Biochemist: The target is an RNB domain-containing protein from Actinomycetes: MAIRPQQVHPVPEPLVRALEALRHELNIPDDFPPAVHDAAVAAAAAPRLPSLDRTDLELVTIDPEGSRDLDQAVLIGAADTGFTVWYAIADVAAFVHPGDPIDVEAHGRGQTLYAPHQRTPLHPPELSEDAASLLPHTVRPAVLWELGLDEQGALRSTSVRRALVRSRA

The starting minibinder is: GKYKEIAKRAYKNLKKTPESEKIINVAYMIAALIAVELSGASDEKKRRAKRLFKIMIYKYVDGENPESEEEFKKLKEKLLELLSQ

Folding the sequences together gives this model.
């Protein structure tokens, strides 16, 4: 068995160096490692779902128009003295196990608090844009916050539960 | 409107809430984030606020404690800077 150097240059060397220098200067990761993608596909098929059903809440997503990574939905209702806010956050942790490739990658990406020139999502698209995304009319696991606010917007009560939700838009 | 007042109240209360009161901090951060989303803030401000909040929720709500209270404080300080603009 012999190892031989290859002289194939599929991309011009100056362009390769320029692209690597730009990525380094901007500190932007390219995409997720293949192992993370593979783990995400498997995880999407086996979520840990909560027993609490709050699909009765008429939650509406508030992410930008056309987004597929729908990770927040809201419902605001009147109360006797003020109002109630229900805020659902896509529960990606229902798909992730501590220390798995998805979790390790997310923690590393969380070290960079700003990503001004491109999106740097915490989780791969098989979760963030599909299985965990609060896509309208789909039942999804969520971390559901319930906030009681008075007429001046001061917090009077708070609770948080993992729940199944079904956003309406 | 009402959302601007909620934002002002949430920011004020978040600023004075001790870092040890993590649940109350997160509740005020939620109120502030909703107000930013509904107030017509720039897409960049919304994106930055959302990222900071998602990092905090993932590390806190998923049962994983940050290595230190210092990480929570760092994230809170960055969110407060963003909200003060």

Structural biologist: All structures and effects of sequence changes here are computed predictions, not measurements.

Biochemist: With that binder as the template, what about E to I at position 37 and F to A at position 53?

Structural biologist: This mutant is predicted to bind more weakly, with no reliable placement. Isoleucine cannot make E37's hydrogen bond to target Q72, and alanine lacks the ring that rests on target Y87 and I89. Either loss could matter.

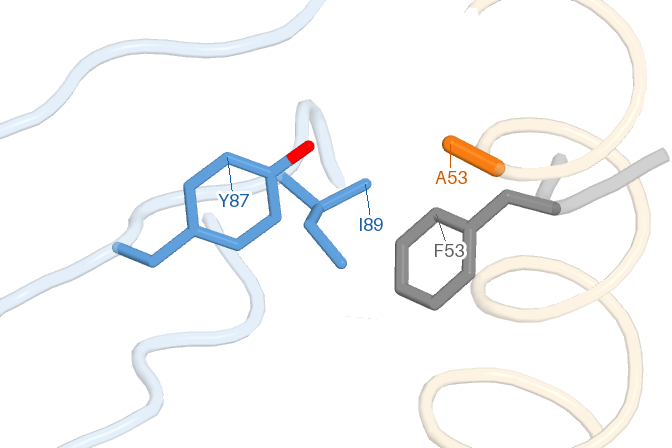
F to A at position 53 near target Y87 and I89, overlaid on the template pose, with the old side chain gray, the new orange and the target blue. Here and below, any dashes link polar atoms that lie close in one sampled model; the text counts only contacts that most of the models share.

Biochemist: And Y to M at position 3, I to F at 30 and K to H at 50?

Structural biologist: It is predicted to bind much more weakly, and its pose is uncertain. Phenylalanine may crowd target Y87, W145 and L147, where I30 of helix 2 sits. Histidine probably forfeits K50's salt bridges to target D63 and D71.

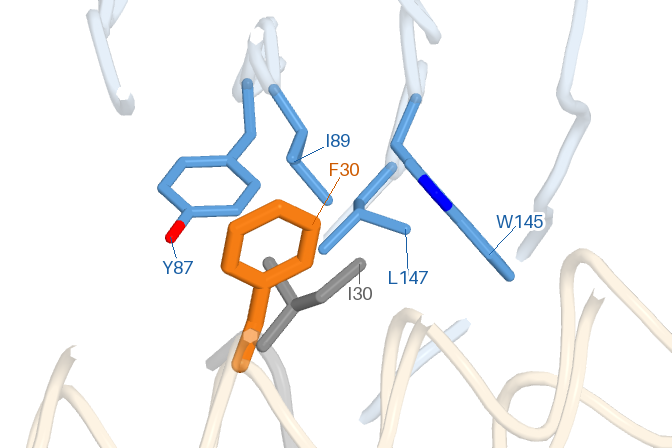
I to F at position 30, overlaid on the template pose near target Y87, W145 and L147.

Biochemist: What about L to A at position 14, I to V at 30 and L to F at 79?

Structural biologist: Predicted binding is far weaker, with no dependable pose. Valine may underfill I30's hydrophobic site. Binder L14 and L79 have no steady target contacts, but replacing them could disturb the fold.

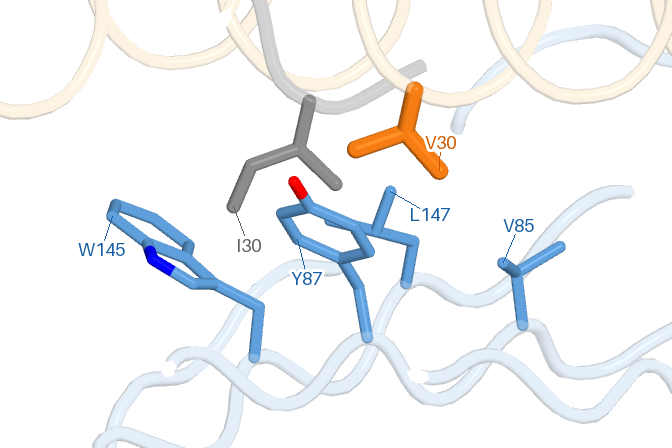
I to V at position 30, with target Y87, W145 and L147.

Biochemist: F to A at position 53 with E to G at 64?

Structural biologist: The pair is predicted to bind more weakly. Its contacts are uncertain, but the binder's loop residue E64 has no steady partner, so I suspect lost aromatic packing from helix 3.

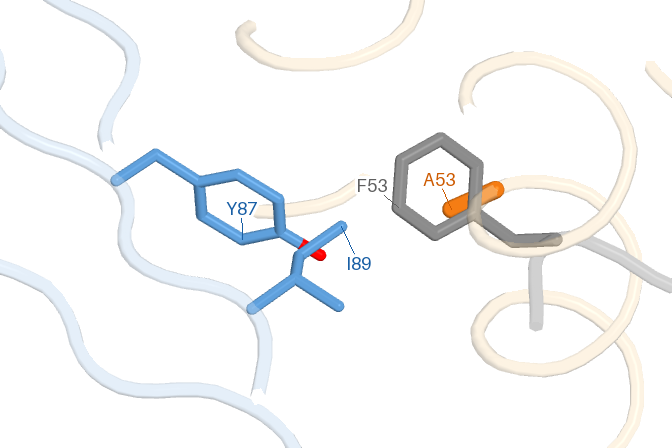
F to A at position 53, beside target Y87 and I89.

Biochemist: How about E to I at position 37, I to E at 55 and K to E at 78?

Structural biologist: Weaker binding is predicted, without a trustworthy pose. Binder I55 lies against target G110, L113 and L122, a nonpolar patch likely to disfavor charge. E37's hydrogen-bonding group also goes, while binder K78 is peripheral.

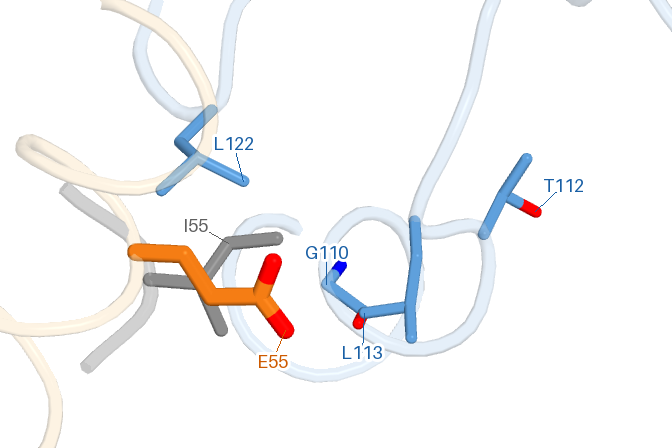
I to E at position 55, overlaid on the template pose near target G110, L113 and L122.

Biochemist: V to T at position 26, I to H at 34 and E to D at 44?

Structural biologist: This one is predicted to bind much more weakly and cannot be placed reliably. In helix 2, V26 meets target W145, and I34 meets target V74 and Y87. Polar replacements plausibly spoil that packing; binder E44 only grazes the target.

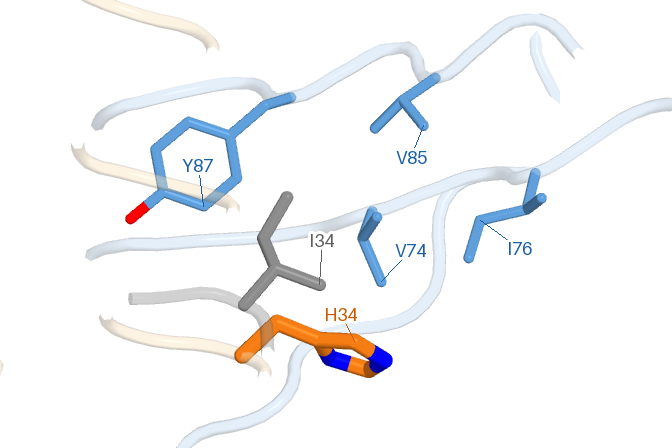
I to H at position 34, overlaid on the template pose near target V74 and Y87.

Biochemist: What of I to Y at position 30, L to M at 38 and E to Y at 64?

Structural biologist: The prediction is weaker binding, with uncertain geometry. Binder L38 and E64 make little or no contact, so suspicion falls on tyrosine, perhaps too bulky and polar for I30's site.

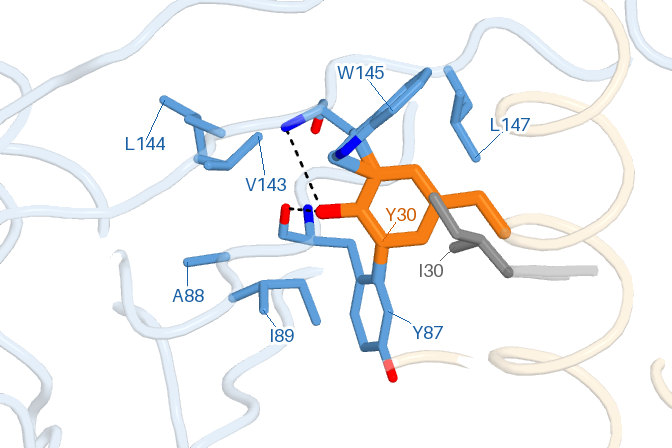
I to Y at position 30, among target Y87, W145 and L147.

Biochemist: R to E at position 9 and A to L at 27?

Structural biologist: The mutant is predicted to bind more weakly, its pose unresolved. Glutamate cannot donate the hydrogen bond that R9, in helix 1, gives target Q152's backbone. Leucine may also be too large where A27 meets target L155.

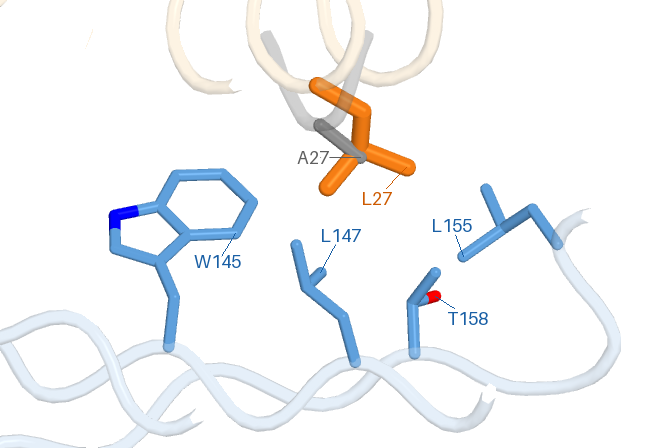
A to L at position 27, near target L147 and L155.

Biochemist: And I to F at position 30 with F to A at 53?

Structural biologist: Predicted binding is much weaker, and no clear pose emerges. Both original residues touch target Y87, but adding a ring at one apparently does not compensate for removing it at the other.

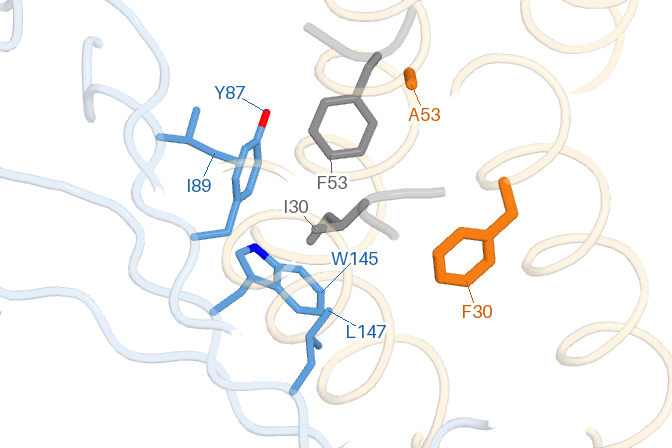
I to F at position 30 and F to A at 53, overlaid on the template pose near target Y87, I89 and W145.

Biochemist: N to R at position 13 and I to T at 57?

Structural biologist: This mutant is predicted to bind more tightly and becomes the template. R13 reaches target A154, whereas N13 has no steady contact. T57 keeps isoleucine's contact with target I89 while adding a hydroxyl. Either replacement could be responsible.

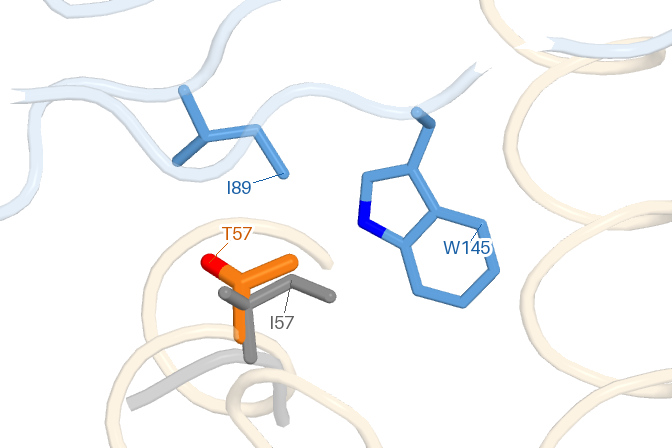
I to T at position 57, with target I89 and W145.

Biochemist: What about R to Y at position 13, E to K at 44 and R to K at 48?

Structural biologist: It is predicted to bind more weakly. Y13 still touches target A154 and adds G153. However, the template's E44 hydrogen-bonds to target Y114 and its R48 leans on that ring. Neither lysine keeps those helix 3 contacts, which may explain the decline.

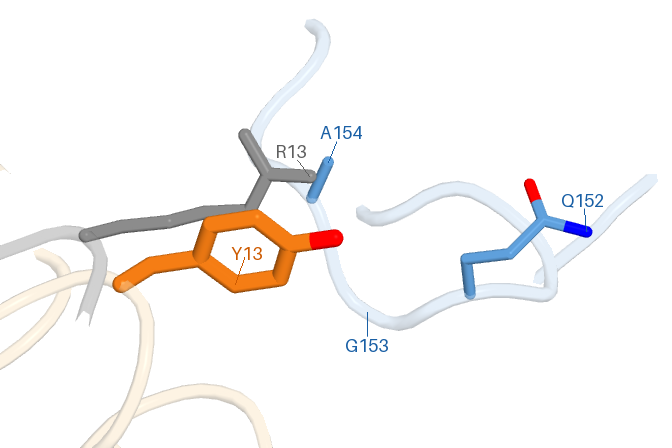
R to Y at position 13, beside target G153 and A154.

Biochemist: K to L at position 2, I to V at 24 and E to N at 44?

Structural biologist: Binding is predicted to weaken. Contacts at binder positions 2 and 24 are unchanged, but N44 hydrogen-bonds to target P116's backbone instead of Y114. Binder R48 also loses Y114, and binder R47 approaches target R119, possibly adding repulsion.

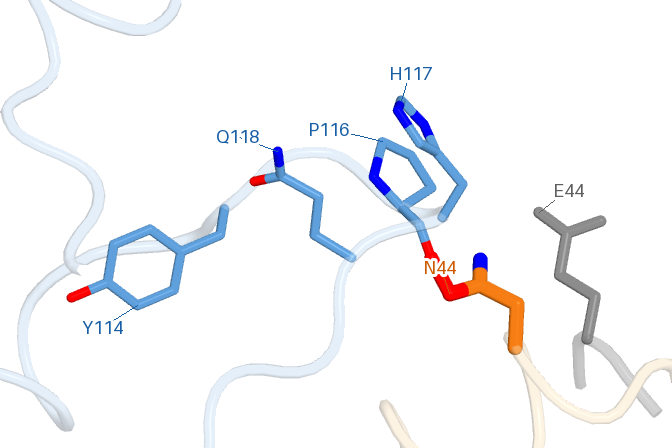
E to N at position 44, near target Y114 and P116.

Biochemist: A to I at position 31 and F to Y at 53?

Structural biologist: Predicted binding is about the same, so the template stays. Y53 preserves the aromatic packing on target Y87 and I89. I31 gains packing against target L147 and L149, without evident net benefit.

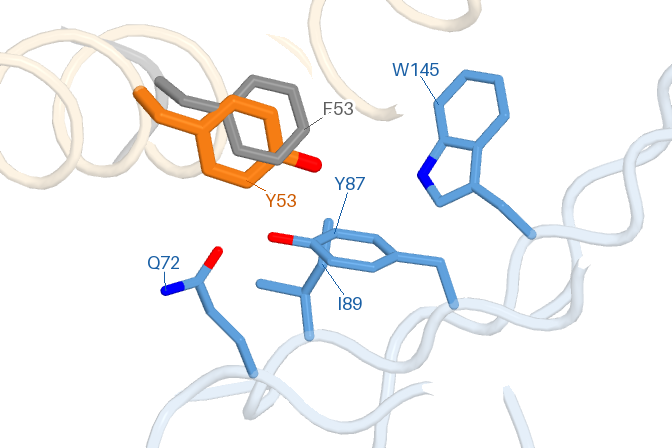
F to Y at position 53, with target Y87 and I89.

Biochemist: How about A to V at position 27, R to K at 51 and Y to R at 58?

Structural biologist: That mutant is predicted to bind far more weakly, with no reliable pose. Binder R51 hydrogen-bonds to the backbones of target R109, T112 and T120, a network lysine probably cannot match. Y58's hydrogen bond to target D103 is also at risk, and valine may crowd target L155.

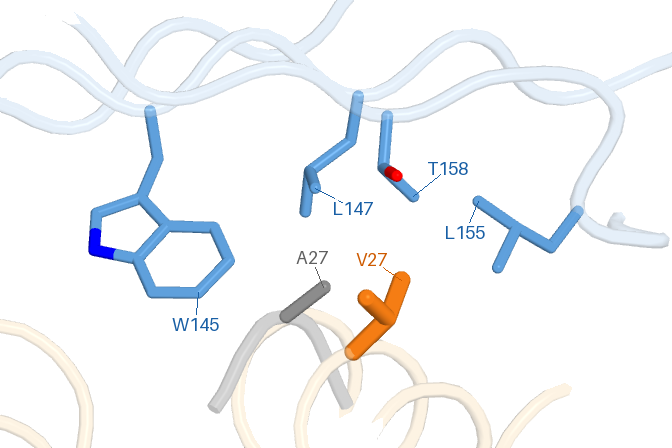
A to V at position 27, near target L147 and L155.

Biochemist: I to L at position 23, I to A at 34 and L to I at 82?

Structural biologist: Together they weaken predicted binding. A34 still touches target V74 and Y87, but offers less surface. Binder K50 also loses its salt bridge to target D71. L23's added contact with target T158 apparently cannot compensate, and binder position 82 stays off the interface.

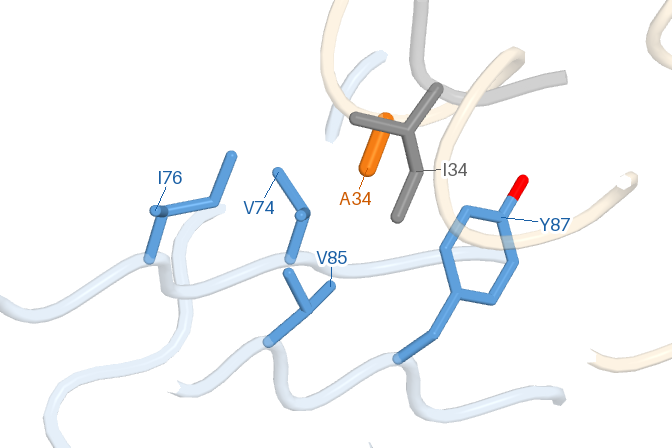
I to A at position 34, beside target V74 and Y87.

Biochemist: I to N at position 30 and R to Y at 51?

Structural biologist: The pair is predicted to bind much more weakly, its placement uncertain. Asparagine brings a polar amide to a hydrophobic site, and tyrosine is unlikely to reproduce arginine's hydrogen bonds to the target backbone.

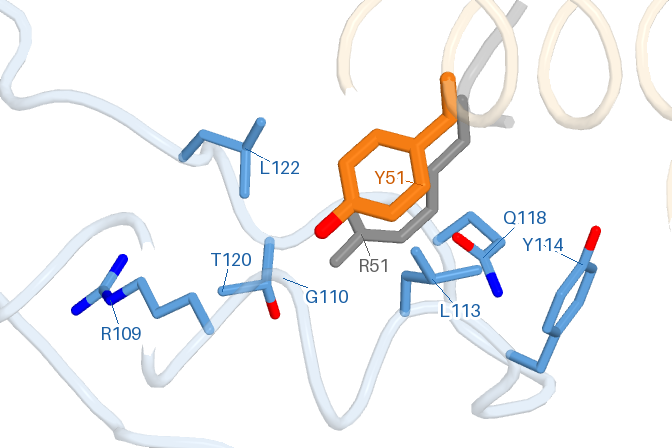
R to Y at position 51, near target R109 and T120.

Biochemist: K to R at position 8, I to A at 24 and V to M at 26?

Structural biologist: This mutant is predicted to bind much more tightly and becomes the template. M26 rests on target W145, as valine does, A24 still only brushes target L155, and binder position 8 remains without a steady partner. The pose shifts: binder R13 gains a hydrogen bond to target Q152's backbone and binder I23 reaches target T158, although K50's salt bridges disappear. Flexible methionine and smaller alanine may let helix 2 settle differently, but no replacement is isolated.

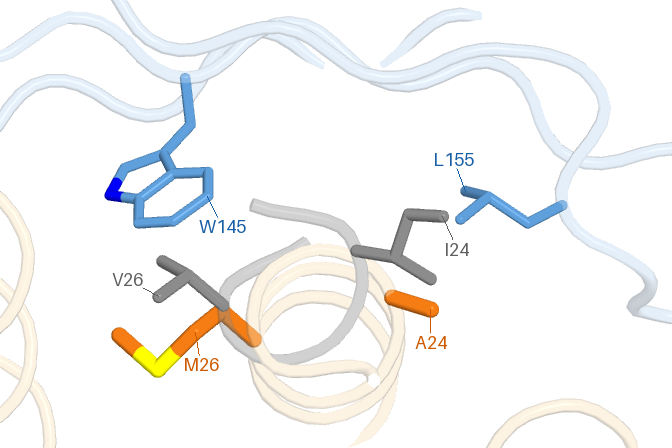
V to M at position 26 and I to A at 24, with target W145 and L155.

Biochemist: Y to R at position 3 and I to W at 55?

Structural biologist: Much weaker binding is predicted. R3 loses tyrosine's packing on target I76 and F83, while W55 contacts target L122 instead of L113. The binder shifts, perhaps to accommodate tryptophan, and its I34 and R51 lose contacts with target Y87 and T120, respectively.

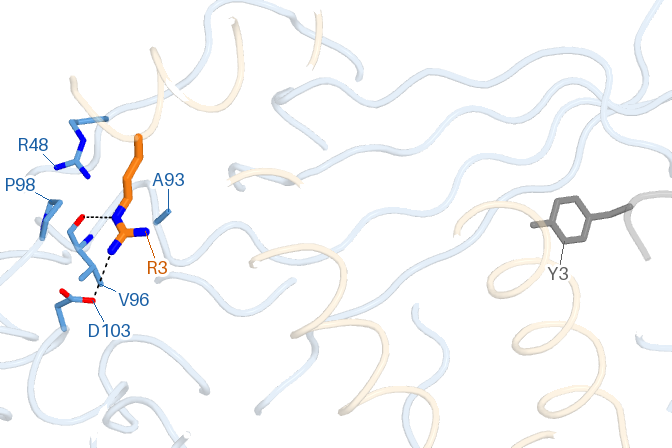
Y to R at position 3, with the template overlaid on the new pose near target R48, V96 and P98.

Biochemist: Which design comes out best?

Structural biologist: The current template, carrying R8, R13, A24, M26 and T57, is predicted to bind much more tightly than the start: GKYKEIARRAYKRLKKTPESEKIANMAYMIAALIAVELSGASDEKKRRAKRLFKIMTYKYVDGENPESEEEFKKLKEKLLELLSQ

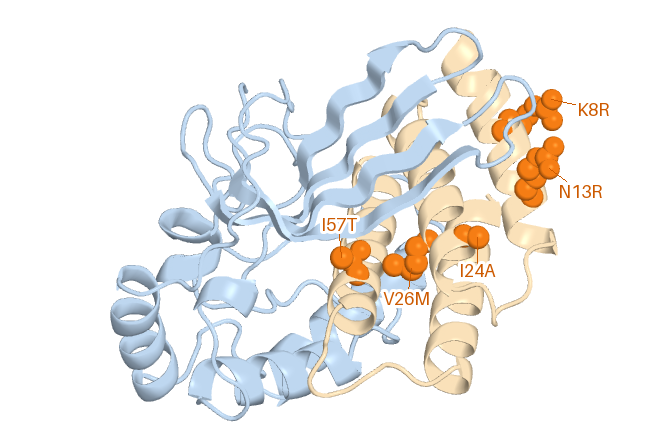
The final complex, with the target pale blue, the binder pale orange and replaced side chains as orange spheres.

Biochemist: What does this target want from a binder?

Structural biologist: The predictions favor fitted hydrophobic packing on the target's strands, around Y87, I89, W145 and L147. The binder supplies M26, a small A27, isoleucines at 30 and 34, and an aromatic ring at 53. Its T57 both packs there and hydrogen-bonds to target W145, while its Y3 and I55 cover outlying nonpolar patches.

Around that core, they favor binder arginines at 9, 13 and 51 and tyrosine at 58 for hydrogen bonds to the target backbone, with K54 pairing with target D71. They argue against resizing binder position 30, enlarging 27, removing the ring at 53, polarity at 30 or 34, and charge or bulk at 55. Because the replacements come in groups, each preference remains an inference.